Engineer: The target is a 2Fe-2S ferredoxin-type domain-containing protein from Cyanophyceae.

Target sequence: MNKKLCKISFEQNYPDIHLNKNDNLSEYLTIQNSPILFGCRTGICGTCLVSIKGDIPPPSEEEKEILEIFAPENPQARLACQIQLTNDIEISPLT

Starting minibinder: QSRRERRERYVRRIKRIIKEKLPKLERKYKKNPTPNTPIVFYYIDIIKYLLDNFDDPEIYALAHSIAELLENGDFEQAKAIFKKLMKLVASQ

The two are predicted to dock like this:
């Protein structure tokens, strides 16, 4: 069961965070423990826009429409509130 | 669709959502005042001003986020996003 926890790493000087697979980042990442701001529950805002590296499911078509507005032509861009956390990731804010 | 058209459509969608939400927030905080009621009305007044004076998707996205956070009672994040919004507006 050593891969049940996923490590979230930040490029900015924040300690790594360990979460369960499929935990929602917006429920655990705070102003105190991460550089990421979360604004909405519906994934239509660009507030949680991040650059992300990791083996995780691709964005939905709905998320892609938002990404085309705020981060066109950026293959690493994701909305952090829409991430399905299935593996270790490295994230940093784009805004 | 062009990038300009996608951005304009987003702005129209978000404006509609915010305009529907703000009166509900005002009623909620008038009916049951809390220590946070004054800051809620201050943010609402700023958001109304922004909707009348800007058409920028980034500004509207941050304004929408503030309205959502106020609805959920998350004033710490609302304040952080408000600071970011004001910096963005000032850079225009």
């Amino acid at each position: 069961m050593n891969k049940k926890l996923c490590k979230i790493s930040f490029e900015q000087n924040y300690p790594d965070i360990h979460l369960n697979k499929n935990d929602n980042l917006s429920e655990y990442l705070t102003i105190q423990n991460s550089p990421i701001l979360f604004g909405c529950r519906t994934g239509i805002c660009g507030t949680c826009l991040v650059s992300i590296k990791g083996d995780i499911p691709p964005p939905s078509e709905e998320e892609k429409e938002i990404l085309e507005i705020f981060a066109p032509e950026n293959p690493q861009a994701r909305l952090a509130c829409q991430i399905q956390l299935t593996n270790d990731i490295e994230i940093s804010p784009l805004t | 669709q062009s990038r300009r058209e996608r951005r304009e459509r987003y702005v129209r969608r978000i404006k509609r959502i915010i305009k529907e939400k703000l009166p509900k927030l005002e009623r909620k905080y008038k009916k049951n005042p809390t220590p946070n009621t004054p800051i809620v009305f201050y943010y609402i007044d700023i958001i109304k001003y922004l909707l009348d004076n800007f058409d920028d998707p980034e500004i509207y996205a941050l304004a929408h986020s503030i309205a959502e956070l106020l609805e959920n009672g998350d004033f710490e994040q609302a304040k952080a996003i408000f600071k970011k919004l004001m910096k963005l507006v000032a850079s225009q």

Analyst: Every structure and binding outcome here is predicted, and none is measured.

Engineer: Would A61L be a step backward for this binder?

Analyst: Yes, predicted binding worsens sharply. Binder A61, on helix 3, rests against target C45 and F70. With leucine, no reliable bound arrangement emerges, which suggests too little room for a larger side chain.

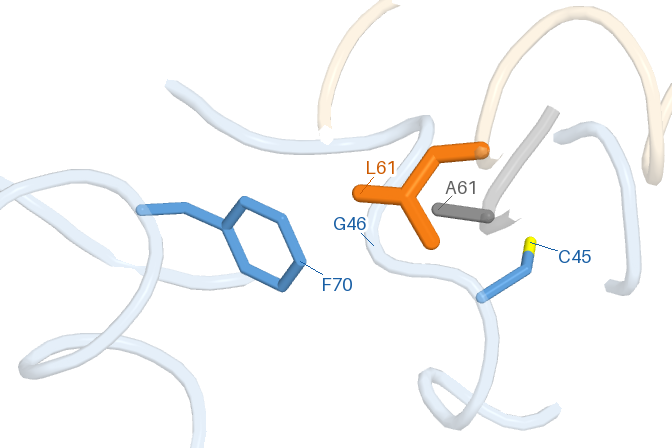
Binder edit A61L beside target C45, G46 and F70, with the old side chain gray, the new one orange and target residues blue. Each close-up shows one of several predicted models, with close polar atoms joined by dashes; a bond that most other predictions lack is treated as absent in the text.

Engineer: Does binding get worse or better with Q77M?

Analyst: Better, the predictions say. Binder Q77, on helix 4, touches target I31 and hydrogen-bonds to the F38 backbone. Methionine trades these for contact with target L37, and that hydrophobic pairing seems to outweigh the lost bond. This becomes the running best.

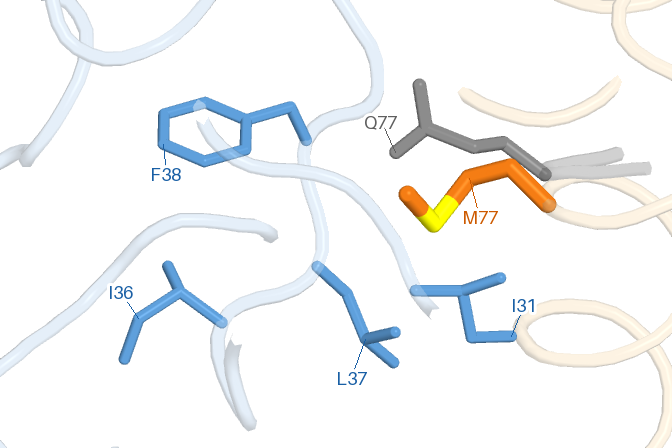
Binder edit Q77M with target I31, I36, L37 and F38.

Engineer: In which direction does Y10W move binding, if any?

Analyst: Downward: predicted binding deteriorates. On helix 1, binder Y10 hydrogen-bonds to the target's I44 backbone and nestles against I44, I66, I69 and F70. Tryptophan keeps the bond and reaches target C45, but stops packing against I44 and I66. The larger ring probably fits this hydrophobic patch less well.

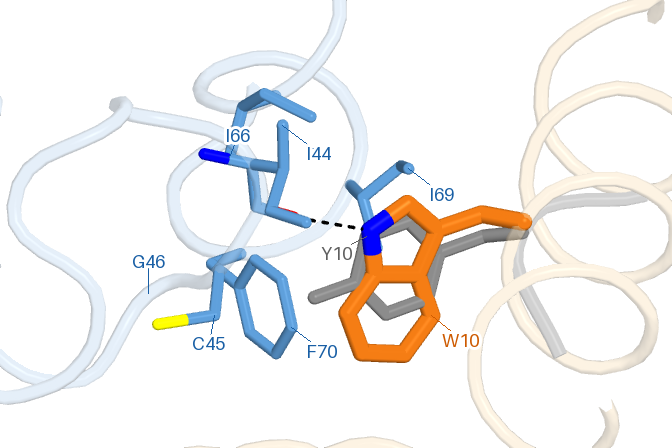
Binder edit Y10W among target I44, C45, I66, I69 and F70.

Engineer: How would binding shift if the binder took on H64W+S65T?

Analyst: It would be expected to weaken greatly. On helix 3, tryptophan keeps histidine's contact with target I44 but loses C40, while threonine stays against target G39 without serine's hydrogen bond to T47. Both add bulk beside the target's loop, so either could be responsible.

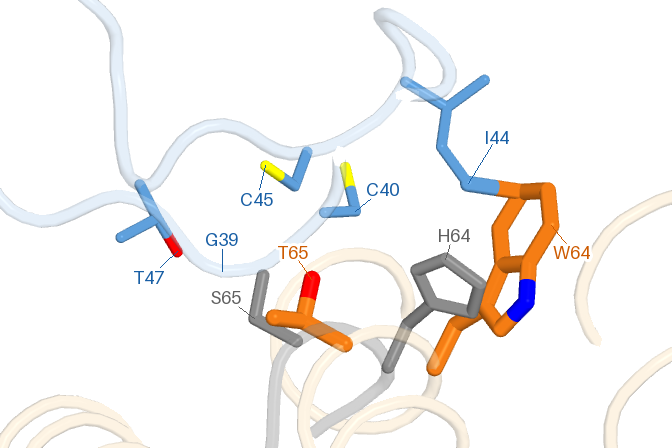
Binder edits H64W+S65T with target G39, C40, I44 and T47.

Engineer: How does I17V+E68Y fare against the running best?

Analyst: It fares worse in the predictions. Valine on helix 1 loses isoleucine's faint touch on target I44. Tyrosine on helix 3 keeps glutamate's contact with target C40 and adds G39. These small differences don't explain the decline.

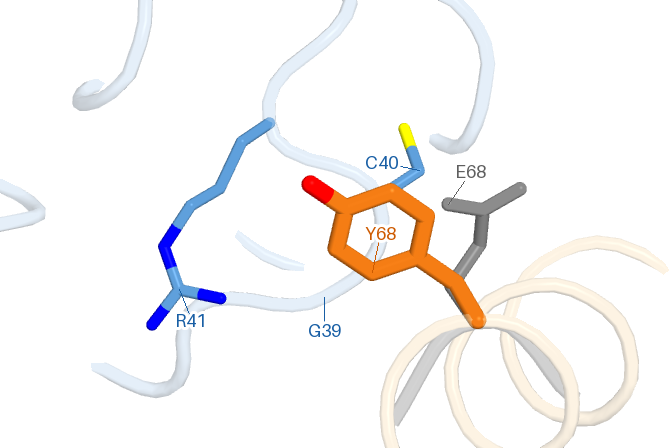
Binder edit E68Y near target G39, C40 and R41.

Engineer: Would I14M+A61G be a step backward?

Analyst: No, a predicted step forward, and the running best now carries both edits. Methionine on helix 1 lies against target I44, as isoleucine did. Glycine gives up alanine's packing against target C45 and F70, and only grazes C45 and T47. Removing the methyl may ease a tight fit, consistent with A61L, though methionine could also contribute.

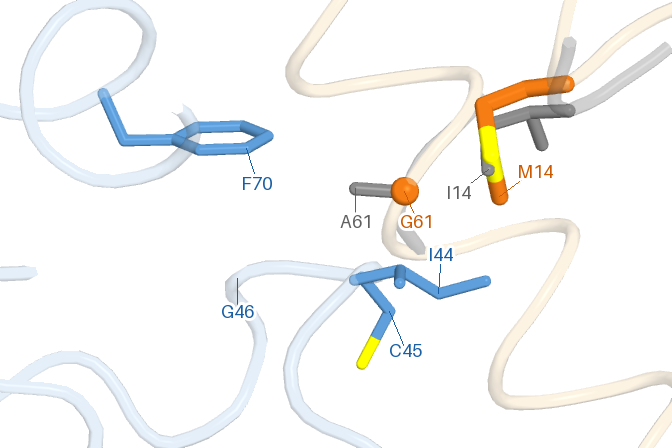
Binder edits I14M+A61G with target I44, C45 and F70.

Engineer: Is binding worse or better with R3L+S65N?

Analyst: Much worse, as modelled, and the binder docks differently. Binder R3, on helix 1, touches target P72 and forms a salt bridge with E73; the uncharged leucine instead meets I44, E65 and I66. Asparagine replaces serine's hydrogen bond to target T47 with one to the F38 backbone. Either edit might drive the rearrangement.

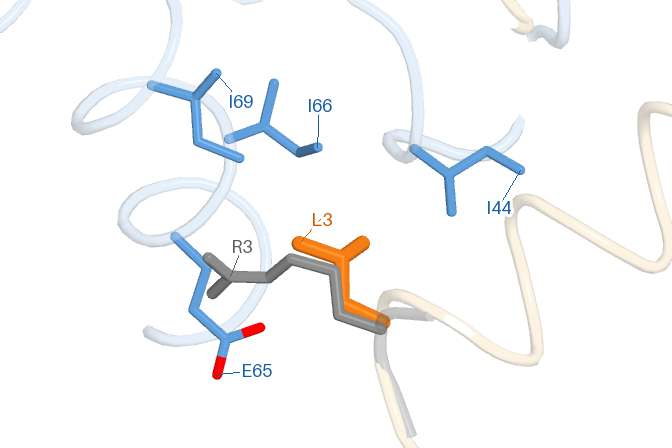
Binder edit R3L near target I44, E65, I66 and I69, with the old binder laid onto the new pose.

Engineer: What direction does binding take with P57L?

Analyst: Steeply downward, by prediction. On helix 3, both proline and leucine contact target I69 and F70. However, binder R7 loses its hydrogen bond to the target's I69 backbone, and binder E58 leaves target F70. Proline's compact, rigid ring may help seat these neighbours.

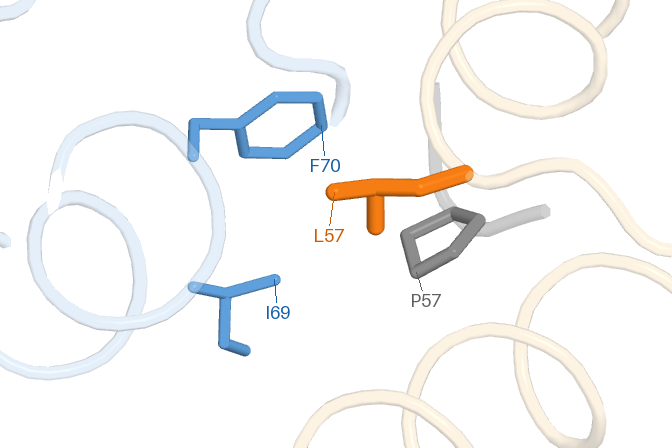
Binder edit P57L against target I69 and F70.

Engineer: How would binding shift with H64Y?

Analyst: It is predicted to strengthen, so H64Y joins the running best. Binder H64 now touches only target I44, whereas tyrosine covers C40 too. Its longer ring plausibly spans this stretch of loop better than histidine, without tryptophan's width.

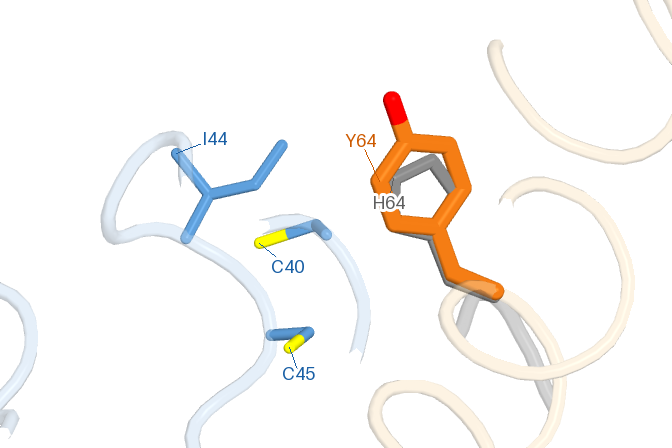
Binder edit H64Y with target C40, I44 and C45.

Engineer: How does Y10Q+P57V compare with the running best?

Analyst: It is predicted to fare worse. Glutamine preserves the hydrogen bond to the target's I44 backbone and the contact with I69, but loses tyrosine's packing against I44, I66 and F70. Valine keeps proline's partners. Losing the aromatic surface is a plausible cause, though the edits are not separated.

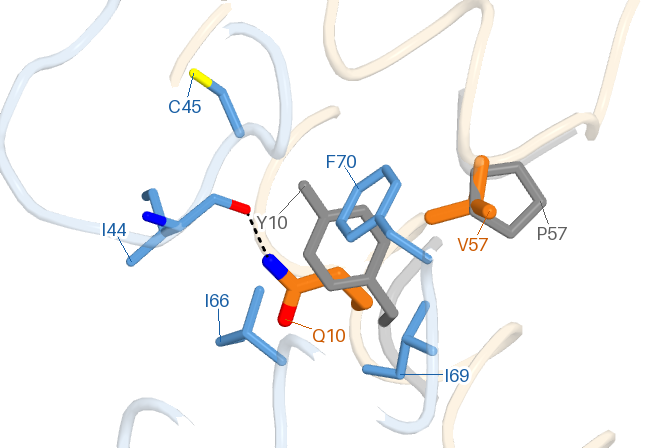
Binder edits Y10Q+P57V with target I44, I66, I69 and F70.

Engineer: Would F54S+S65G+E68S+L69D set the binder back?

Analyst: No, the predictions show a step forward, and all four enter the running best. On helix 3, aspartate swaps leucine's contact with target G39 for a salt bridge to R41, which binder D74 now pairs with too. Glycine surrenders the hydrogen bond to target T47, and S68 retains the contact with target C40. Binder loop position 54 has no lasting contact either way. Charge pairing and reduced bulk may both help, but no edit can be credited alone.

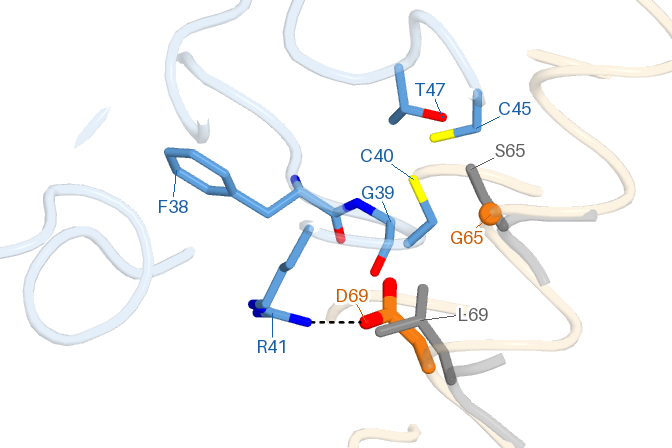
Binder edits S65G+L69D near target G39, C40, R41 and T47.

Engineer: Does D69F make binding worse or better?

Analyst: Far worse, according to the predictions. Phenylalanine lies against target F38 and G39 but cannot keep aspartate's salt bridge with R41. Binder L62, Y64 and S68 also lose contact with target T47, C45 and C40, respectively. This spot seems to suit a small acid more than a large hydrophobic ring.

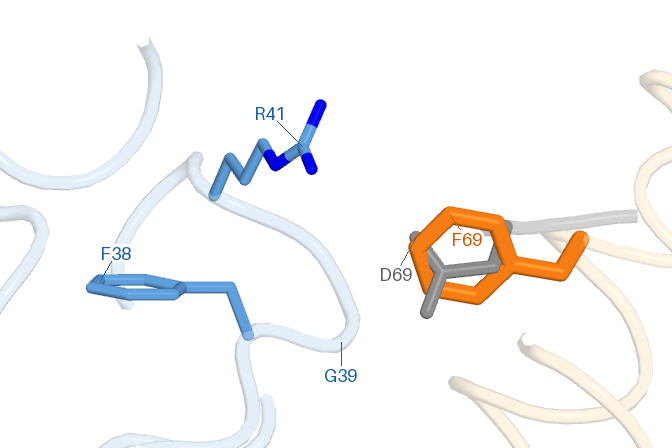
Binder edit D69F with target F38, G39 and R41.

Engineer: Which way does binding go with L62Q+D69F?

Analyst: Sharply downward in the model. On helix 3, leucine rests on target T47, while the polar glutamine only brushes T47 and C45. Phenylalanine again removes its position's salt bridge to target R41, and binder D74's goes too. D69F alone already causes a large predicted drop, so glutamine's own effect is unclear.

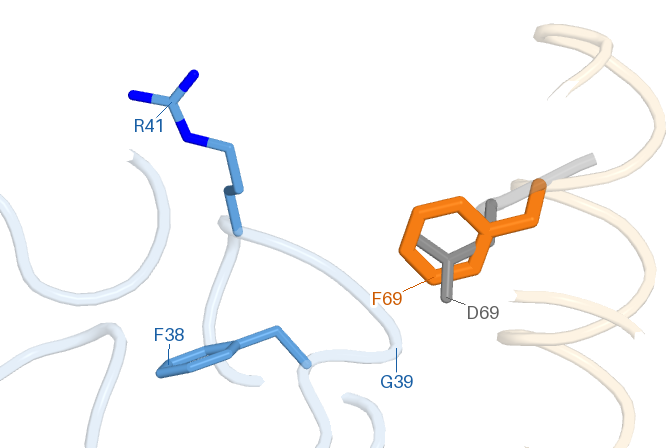
Binder edit D69F, from L62Q+D69F, beside target F38, G39 and R41.

Engineer: How would binding shift with R13S+E58Y+E76A+I81N?

Analyst: It would likely weaken, the predictions suggest. Serine on helix 1 loses arginine's marginal contacts with target I44 and I66. Tyrosine stays against target F70 and adds a hydrogen bond to its backbone. On helix 4, alanine skims target I31 as glutamate did, while asparagine keeps isoleucine's contact with target L37, loses T47 and bonds to the F38 backbone. A polar group may suit that packing site poorly, but the cause remains open.

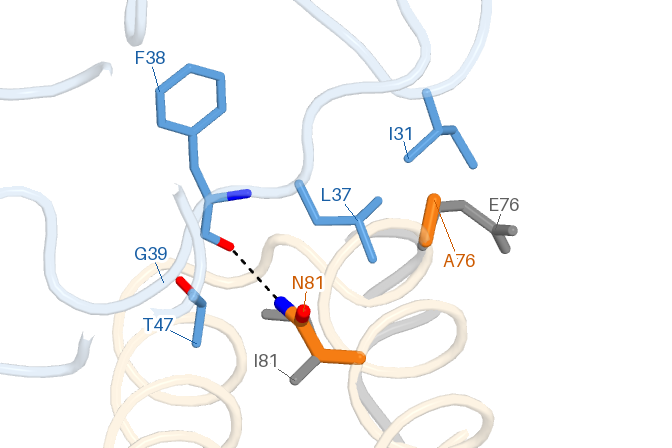
Binder edits E76A+I81N with target I31, L37, F38 and T47.

Engineer: How does G61A+D69E fare against the running best?

Analyst: Far worse, as computed. Alanine regains contact with target C45 and F70, and glutamate keeps the salt bridge to target R41 while reaching F38 and G39. Yet binder D74 loses its bridge, and binder L62 and S68 leave target T47 and C40. Both edits add bulk and may hold helix 3 out of place, so the right charge does not guarantee a good fit.

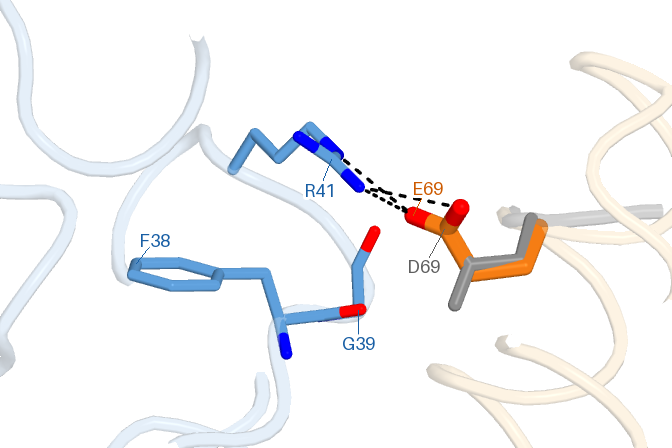
Binder edit D69E with target F38, G39 and R41.

Engineer: Would Y64R+D69K be a step backward?

Analyst: Yes, predicted binding worsens greatly. Arginine retains only target C45 from tyrosine's spread across C40, I44 and C45. Lysine puts a positive charge near target R41, and both binder salt bridges to it vanish. Repulsion and lost packing probably both count.

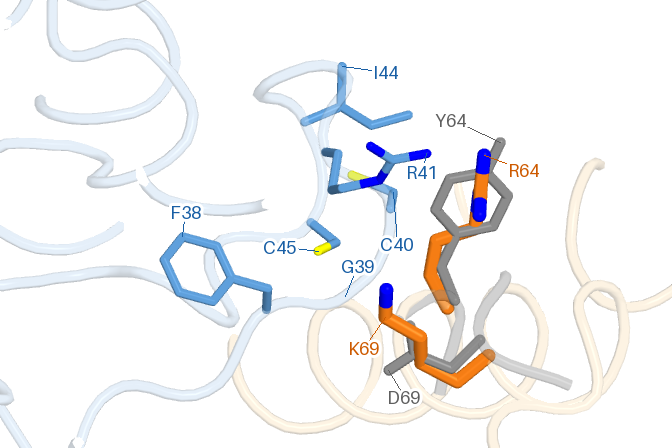
Binder edits Y64R+D69K with target G39, C40, R41, I44 and C45.

Engineer: Is binding worse or better with R3L+I46T+I81V+K83N?

Analyst: Most likely neither, going by the predictions, so the running best stands. Binder position 3 now makes only glancing contact as either residue, and positions 46 and 83, on helices 2 and 4, have no lasting target partner. Valine preserves isoleucine's hydrophobic fit against target L37 and T47. Binder D74 loses its salt bridge with no evident net cost.

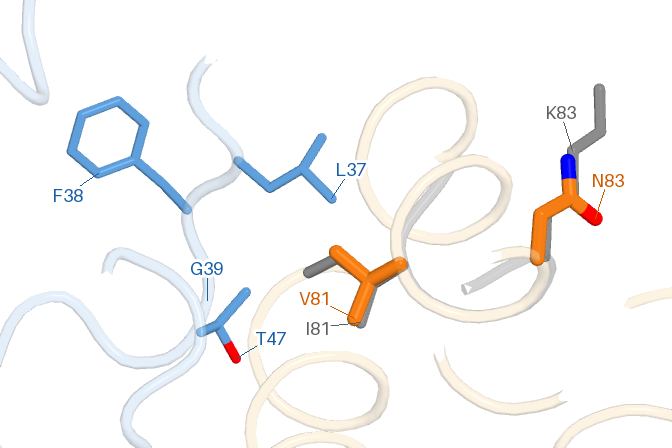
Binder edits I81V+K83N near target L37, F38, G39 and T47.

Engineer: Which design is best overall?

Analyst: The one carrying I14M+F54S+A61G+H64Y+S65G+E68S+L69D+Q77M. It has a confidently modelled interface and is predicted to bind far better than the start.

Final sequence: QSRRERRERYVRRMKRIIKEKLPKLERKYKKNPTPNTPIVFYYIDIIKYLLDNSDDPEIYGLAYGIASDLENGDFEMAKAIFKKLMKLVASQ

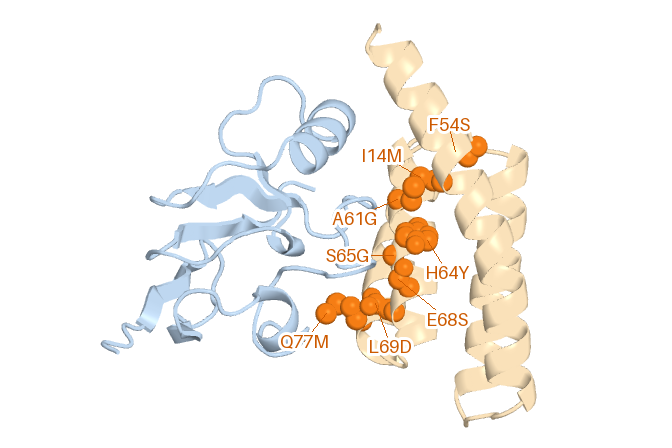
The whole final complex, with the target pale blue, the binder pale orange and side chains that differ from the start as orange spheres.

Engineer: What does this target want from a binder?

Analyst: The predictions favor tyrosine at binder position 10, covering target I44, I66, I69 and F70, with proline at 57 alongside. They favor another tyrosine at 64, across target C40, I44 and C45, and aspartate at 69, facing target R41 with binder D74 in support. Hydrophobic side chains suit the target's L37, with methionine at binder position 77 and isoleucine or apparently valine at 81.

They also favor small residues where helix 3 meets the target's loop, namely glycine at binder positions 61 and 65 and serine at 68, although that evidence comes mostly from combined edits. They disfavor extra bulk there, tryptophan at 10, leucine at 57, and large or positively charged side chains at 69.